A nanobody against the BRCT domain of a DNA ligase

The starting design is a 126-residue nanobody that sits against the BRCT domain of DNA ligase from Sorangium cellulosum.

Target sequence: EAEGPLAGLTFCFTGAGARPRGELTHLVESSGGRVLNSVTKELNYLVIADVASTSSKAVKARKYGTKLITEDDLDKLIAERRGG

Starting design: QVQLQESGGGLVQAGGSLRLSCAASGSISNIEFMGWYRQAPGKEREFVAGINKDGSTKYADSVKGRFTISRDNAKNTVYLQMNSLKPEDTAVYYCAVLPLDPEFRRSGVNVYLHYWGQGTQVTVSS

Co-folded model of the target and the binder:
Amino acid sequence: EAEGPLAGLTFCFTGAGARPRGELTHLVESSGGRVLNSVTKELNYLVIADVASTSSKAVKARKYGTKLITEDDLDKLIAERRGG
Amino acid sequence: QVQLQESGGGLVQAGGSLRLSCAASGSISNIEFMGWYRQAPGKEREFVAGINKDGSTKYADSVKGRFTISRDNAKNTVYLQMNSLKPEDTAVYYCAVLPLDPEFRRSGVNVYLHYWGQGTQVTVSS
């Protein structure tokens, strides 16, 4: 029953980003998305601290073809899906 | 629909050198990041070296000064020159590339696809 620009989308975080994990979780959930704690076939986006991420989650994302974005691109994705 | 093929691995004595290559083929555009990772038996895969499209590089502390990463953007190929090899460098070496997803080109949102090679064995004997 989620509504908002991220409705229907699932996200997982890896690495130490610029913002606290709780703030990022709130951003996703208040935008209608879901935060998962692992990389599974249900995951749409893995949010990485940088493109050179070496985390076990980034390695596992290859298995499912999971798309990767940064924190900045998460903000842009939200803005884009809100429309103009 | 991107394929990665690593080459250049093998058996070498400590102090020796190897040069790894990884060629990306298939339907590819805008590979922002290319890099090398390695996994020794019983250990997690770890970052070794990476290089961005603009030429900037990043190295794990354990290989700084000994390994040099480079790329040929025209050939979509990344190289790892490994000098002064040590037994602890023994591992399967994997290349990885992060091209931008063309579906998001117009939006200005950078969404990265993630591809890994199958790996090449490097064994350093004493």

All binding effects are estimated from modelled structures, and none has been tested experimentally. Numbering runs sequentially along each chain, not by an antibody scheme, and residues are the binder's unless marked as the target's.

The CDR3 loop supplies most of the interface. Tyr112 pairs its backbone with target strand residue Leu68, Val111 rests against target Tyr45, Lys67 and Ile69, and Asp101 and Glu103 form salt bridges with target Lys67. Phe33 in CDR1 and several framework residues cover the target's stretch from Val51 to Arg62. Each step modifies the current lead, the best design so far.

What do Leu98Glu and Asn110Ala, together in CDR3, do to predicted affinity? They lower it. Position 98 trades nonpolar contact with target Leu68 for a salt bridge to target Arg62. Ala110 keeps the backbone hydrogen bond to target Asp73 but loses the packing there, and framework Arg45 leaves target Val59. The new charge pair apparently fails to repay the lost packing, though neither substitution can be blamed alone.

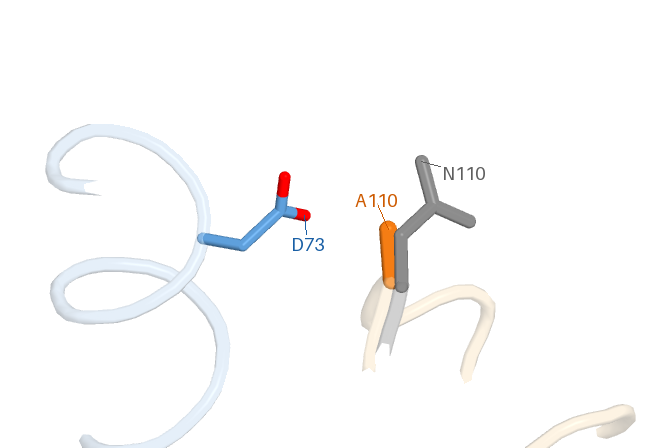
Asn110Ala beside target Asp73, with the old side chain gray, the new one orange and the target blue. In every panel, a dashed line is a polar contact in that particular model; the text follows the consensus of the predictions, so the two can differ.

Does Glu103Arg bring stronger binding than the current lead? No, predicted binding weakens sharply. Glu103 forms a salt bridge with target Lys67, whereas the variant has no reliable placement on the target. Putting a positive charge beside that lysine probably turns attraction into repulsion.

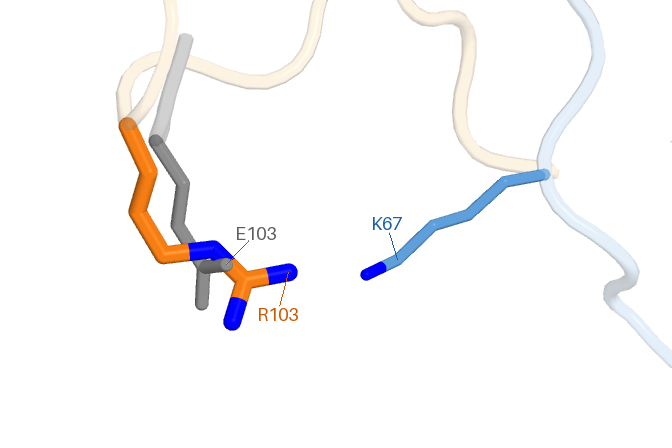
Glu103Arg beside target Lys67.

What is the binding consequence of Asn110Tyr with His114Ala? Predicted binding is enhanced, and the pair is carried forward. Tyr110 retains the backbone hydrogen bond to target Asp73 without asparagine's packing, while position 114 switches from target Leu68 to target Arg62. Phe33, Tyr37 and Val109 gain contacts with target Arg62, Val59 and Asp73 respectively, as some packing elsewhere disappears. The interface seems to settle differently, but the credit cannot be divided between the substitutions.

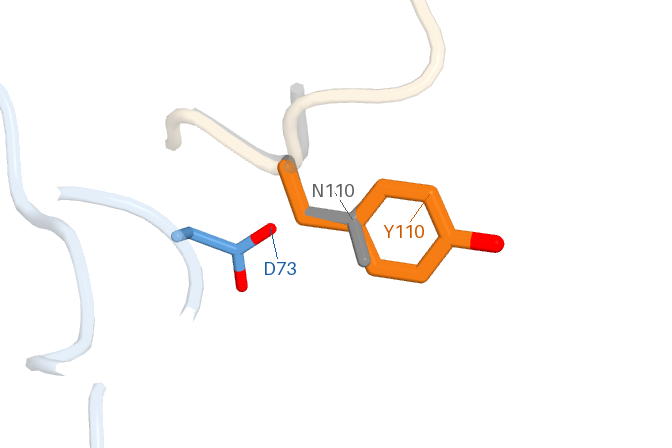
Asn110Tyr beside target Asp73.

What does Arg105Glu do to affinity for the target? It lowers it in the prediction. Neither side chain at this CDR3 position touches the target consistently, so contacts do not explain the loss.

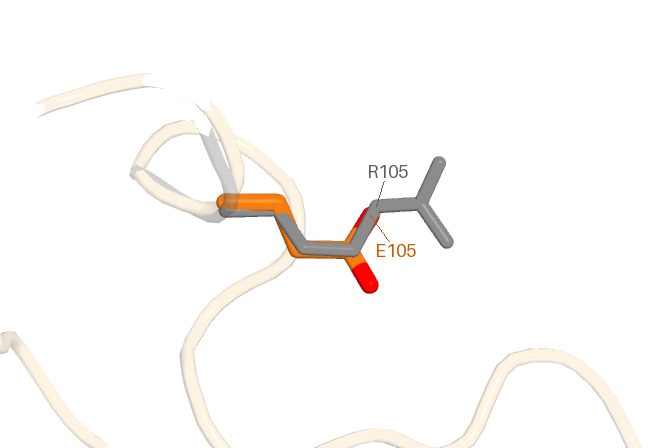
Arg105Glu, with no target residue near enough to draw.

Does Glu32Asp in CDR1 strengthen binding? No, modelled binding weakens. Glu32 lies against target Val51, while aspartate, equally charged but one carbon shorter, makes no lasting contact. Neighbouring Phe33 also shifts from target Arg62 to target Val51, among other rearrangements. Reach may be what matters here.

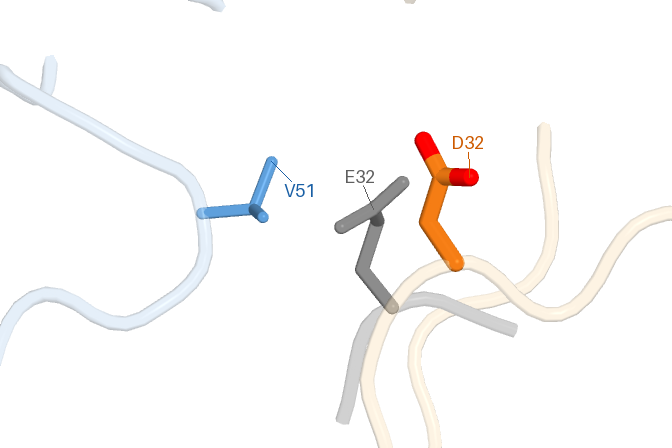
Glu32Asp beside target Val51.

How does binding fare with Phe104Leu? It is predicted to be greatly reduced. The CDR3 phenylalanine leans on Leu77 in a target helix, and with leucine the complex cannot be modelled with confidence. Both are hydrophobic, which suggests that the ring's size or flat shape is important.

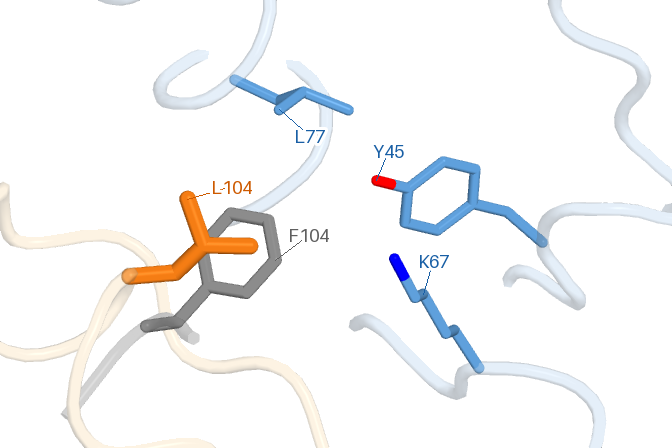
Phe104Leu with target Tyr45, Lys67 and Leu77.

What does Tyr110Ser do to predicted affinity? It leaves it about the same, and the current lead keeps tyrosine. Both residues hydrogen-bond to target Asp73 through the backbone, which probably explains why the ring is dispensable.

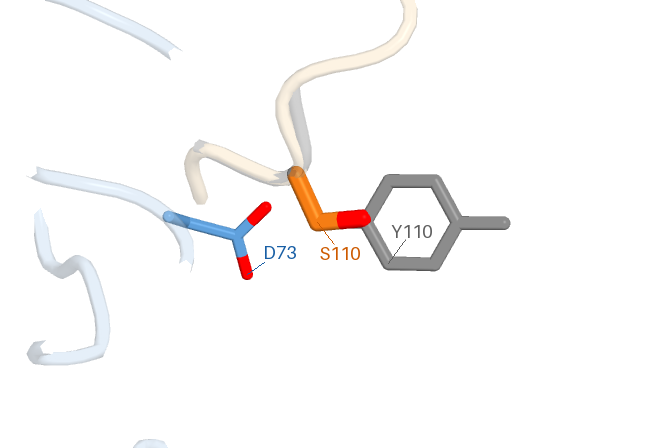
Tyr110Ser beside target Asp73.

Does Val111Ile give tighter binding than the current lead? No, computed binding is far weaker. Isoleucine touches the same target residues, Tyr45, Lys67 and Ile69, but Glu103 loses its salt bridge, Phe104 leaves target Leu77 and Phe33 leaves target Arg62. One extra carbon in a snug site may be enough to push the surrounding contacts apart.

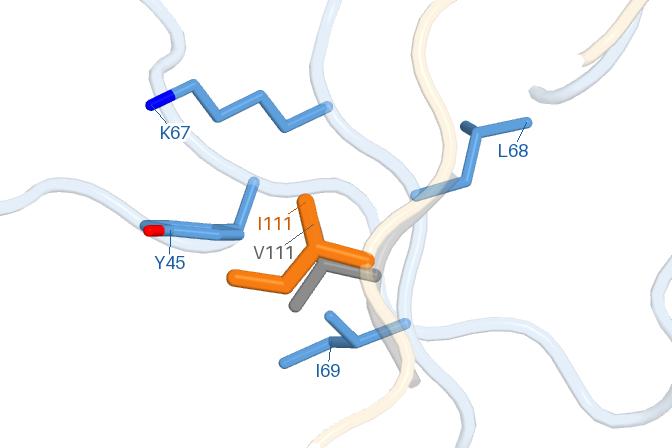
Val111Ile among target Tyr45, Lys67, Leu68 and Ile69.

What does Tyr112Val mean for binding? A large reduction is predicted. Tyrosine contacts target Val51 while its backbone bonds to target Leu68, and the valine variant finds no dependable binding position. Valine could offer the same backbone bond, so the loss may reflect its shorter, branched side chain.

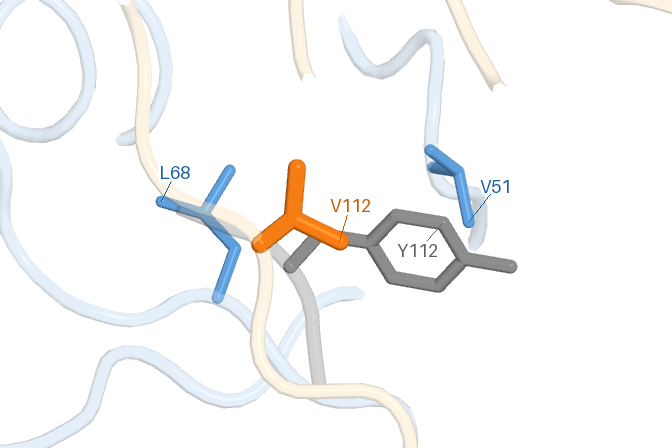
Tyr112Val beside target Val51 and Leu68.

What do Asp101Asn and Tyr112Arg together do to affinity? They are predicted to lower it steeply. Neutral Asn101 gives up the salt bridge to target Lys67. Arg112 preserves tyrosine's contacts and adds a salt bridge to target Asp73, and Glu103 gains a hydrogen bond to target Tyr45, but Phe33, Tyr37 and Val109 each lose packing. The gains apparently cannot cover the losses, and either substitution could be responsible.

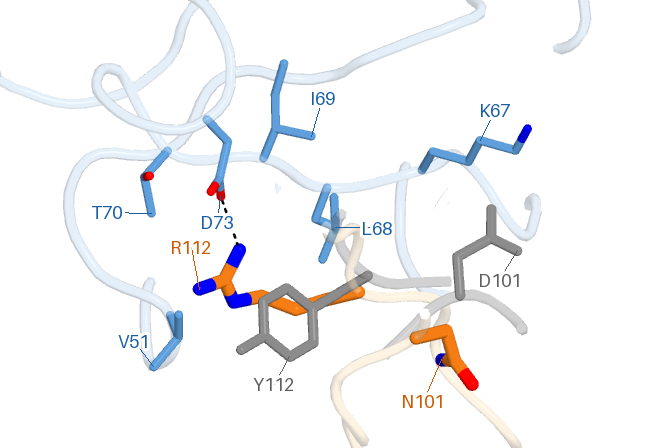
Tyr112Arg and Asp101Asn with target Val51, Lys67, Leu68, Ile69, Thr70 and Asp73.

Does Met34Pro bring about stronger binding? Yes, predicted binding is much stronger, and this variant becomes the current lead. Neither residue at this CDR1 position has a steady hold on the target. However, adjacent Phe33 moves from target Arg62 to target Thr54, and Arg45 comes against target Lys63 despite their like charges. Proline restricts the backbone, so it may help indirectly by setting the position of its neighbours.

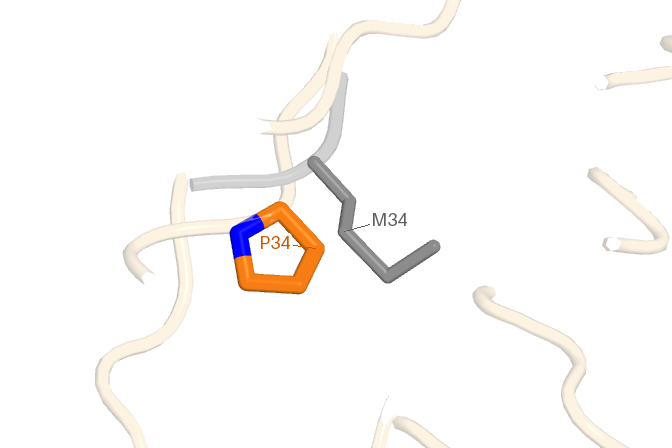
Met34Pro, with no target residue close enough to show.

What is the consequence of Ala114Asp for binding? Expected binding is greatly reduced. Alanine sits against Arg62 in a target helix, and the aspartate variant has no convincing docked arrangement. Although aspartate could in principle pair with arginine, this spot may be too tight or too sheltered from water for a charged group.

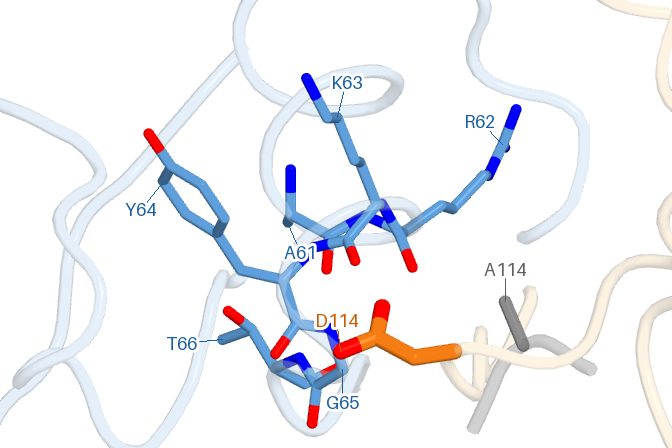
Ala114Asp laid onto the earlier design's pose, with target residues Ala61 through Thr66.

What does Ile31Phe do to affinity? It leaves the predicted affinity essentially unchanged, so isoleucine stays. Neither residue engages the target steadily, and this part of CDR1 appears to have room for a ring without profiting from it.

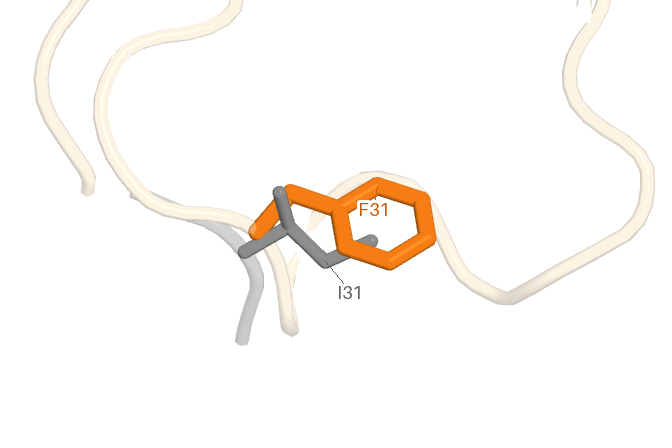
Ile31Phe, with no target residue within drawing range.

Does Pro99Leu bind more strongly than the current lead? Yes, stronger binding is predicted, and the substitution is kept. Position 99 makes no persistent target contact before or after. Leu113 moves from target Gly65 to target Lys67, and Glu32 releases target Val51. Removing proline's constraint may let CDR3 lie more comfortably along the target strand.

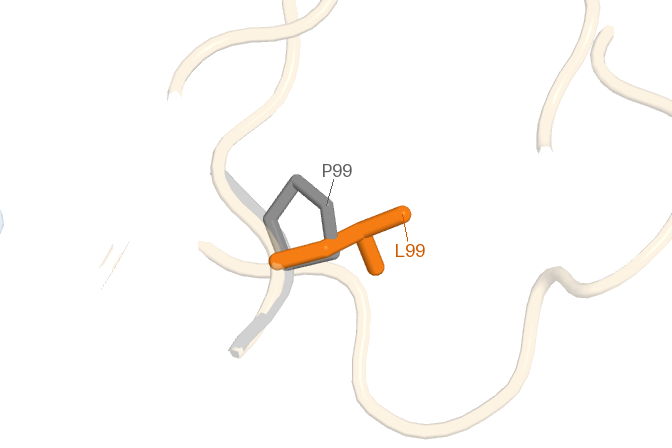
Pro99Leu, with no target residue near enough to appear.

How does Phe104Pro affect binding? Modelled binding is reduced. Proline loses the contact with target Leu77, Asp101 loses its salt bridge and Val111 parts from target Tyr45. Gains elsewhere, including a salt bridge from Lys58 to target Asp50, seem insufficient. As with leucine here, the result suggests that the phenylalanine ring supports the surrounding loop.

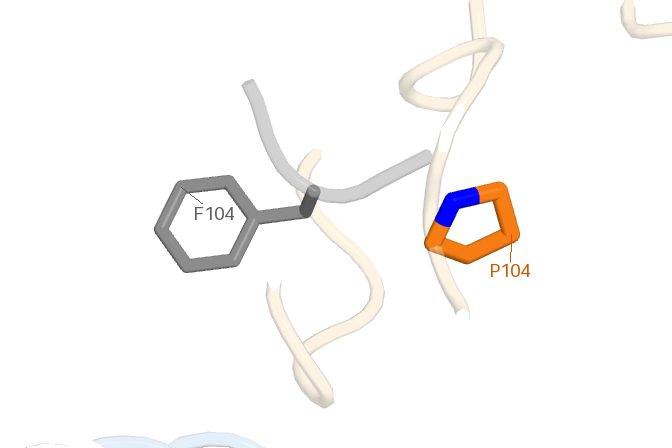
Phe104Pro, with the old binder laid onto the new pose and no target residue close enough to draw.

What do Leu98Ala and Tyr110Val do to predicted affinity? They lower it substantially. Leu98 lies against target Val51 and Arg62, contacts that alanine loses. Val110 keeps the backbone bond to target Asp73 and adds packing there, while Phe33 and Arg45 part from target Thr54 and Lys63. Since position 110 tolerates serine, the missing leucine is the likelier cause, though this step does not isolate it.

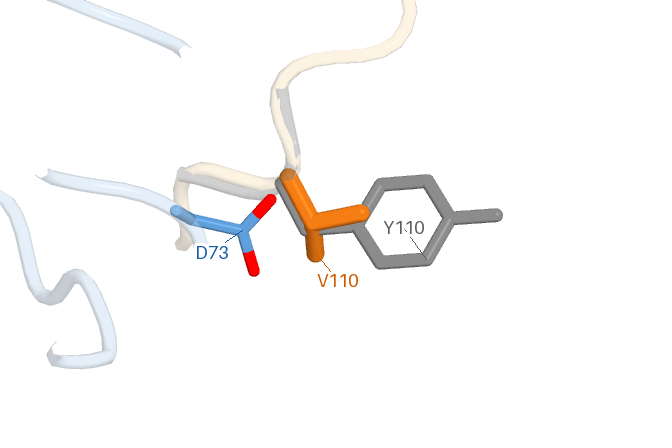
Tyr110Val beside target Asp73.

Which design comes out best overall? It is the one carrying Met34Pro, Pro99Leu, Asn110Tyr and His114Ala, with a confidently modelled interface and far better predicted binding than the start.

Final design: QVQLQESGGGLVQAGGSLRLSCAASGSISNIEFPGWYRQAPGKEREFVAGINKDGSTKYADSVKGRFTISRDNAKNTVYLQMNSLKPEDTAVYYCAVLLLDPEFRRSGVYVYLAYWGQGTQVTVSS

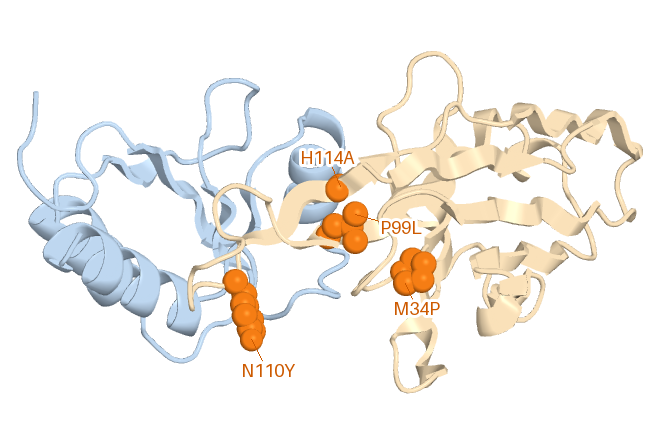
The whole final complex, with the target pale blue, the binder pale orange and the side chains that differ from the start as orange spheres.

What does this target want from a binder? The predictions favor a CDR3 held by backbone hydrogen bonds to target Leu68 and Asp73, with acidic residues at 101 and 103 facing target Lys67. Around these they favor closely fitted packing: phenylalanine at 104, valine at 111, tyrosine at 112, and probably leucine at 98 and a small, neutral alanine at 114. Val109, Phe33 and framework residues such as Trp116 extend the contact surface, though no step varies them. Proline at 34 and leucine at 99 appear to help indirectly, while positions 31 and 110 allow some variety.

The predictions argue against reversing the charge at 103 or 105, placing aspartate at 114, enlarging Val111, shortening Glu32, or replacing the rings at 104 and 112 with smaller nonpolar side chains. Every step that adds a salt bridge while giving up established contacts lowers predicted binding, so preserving the existing fit appears to matter more than adding charge pairs.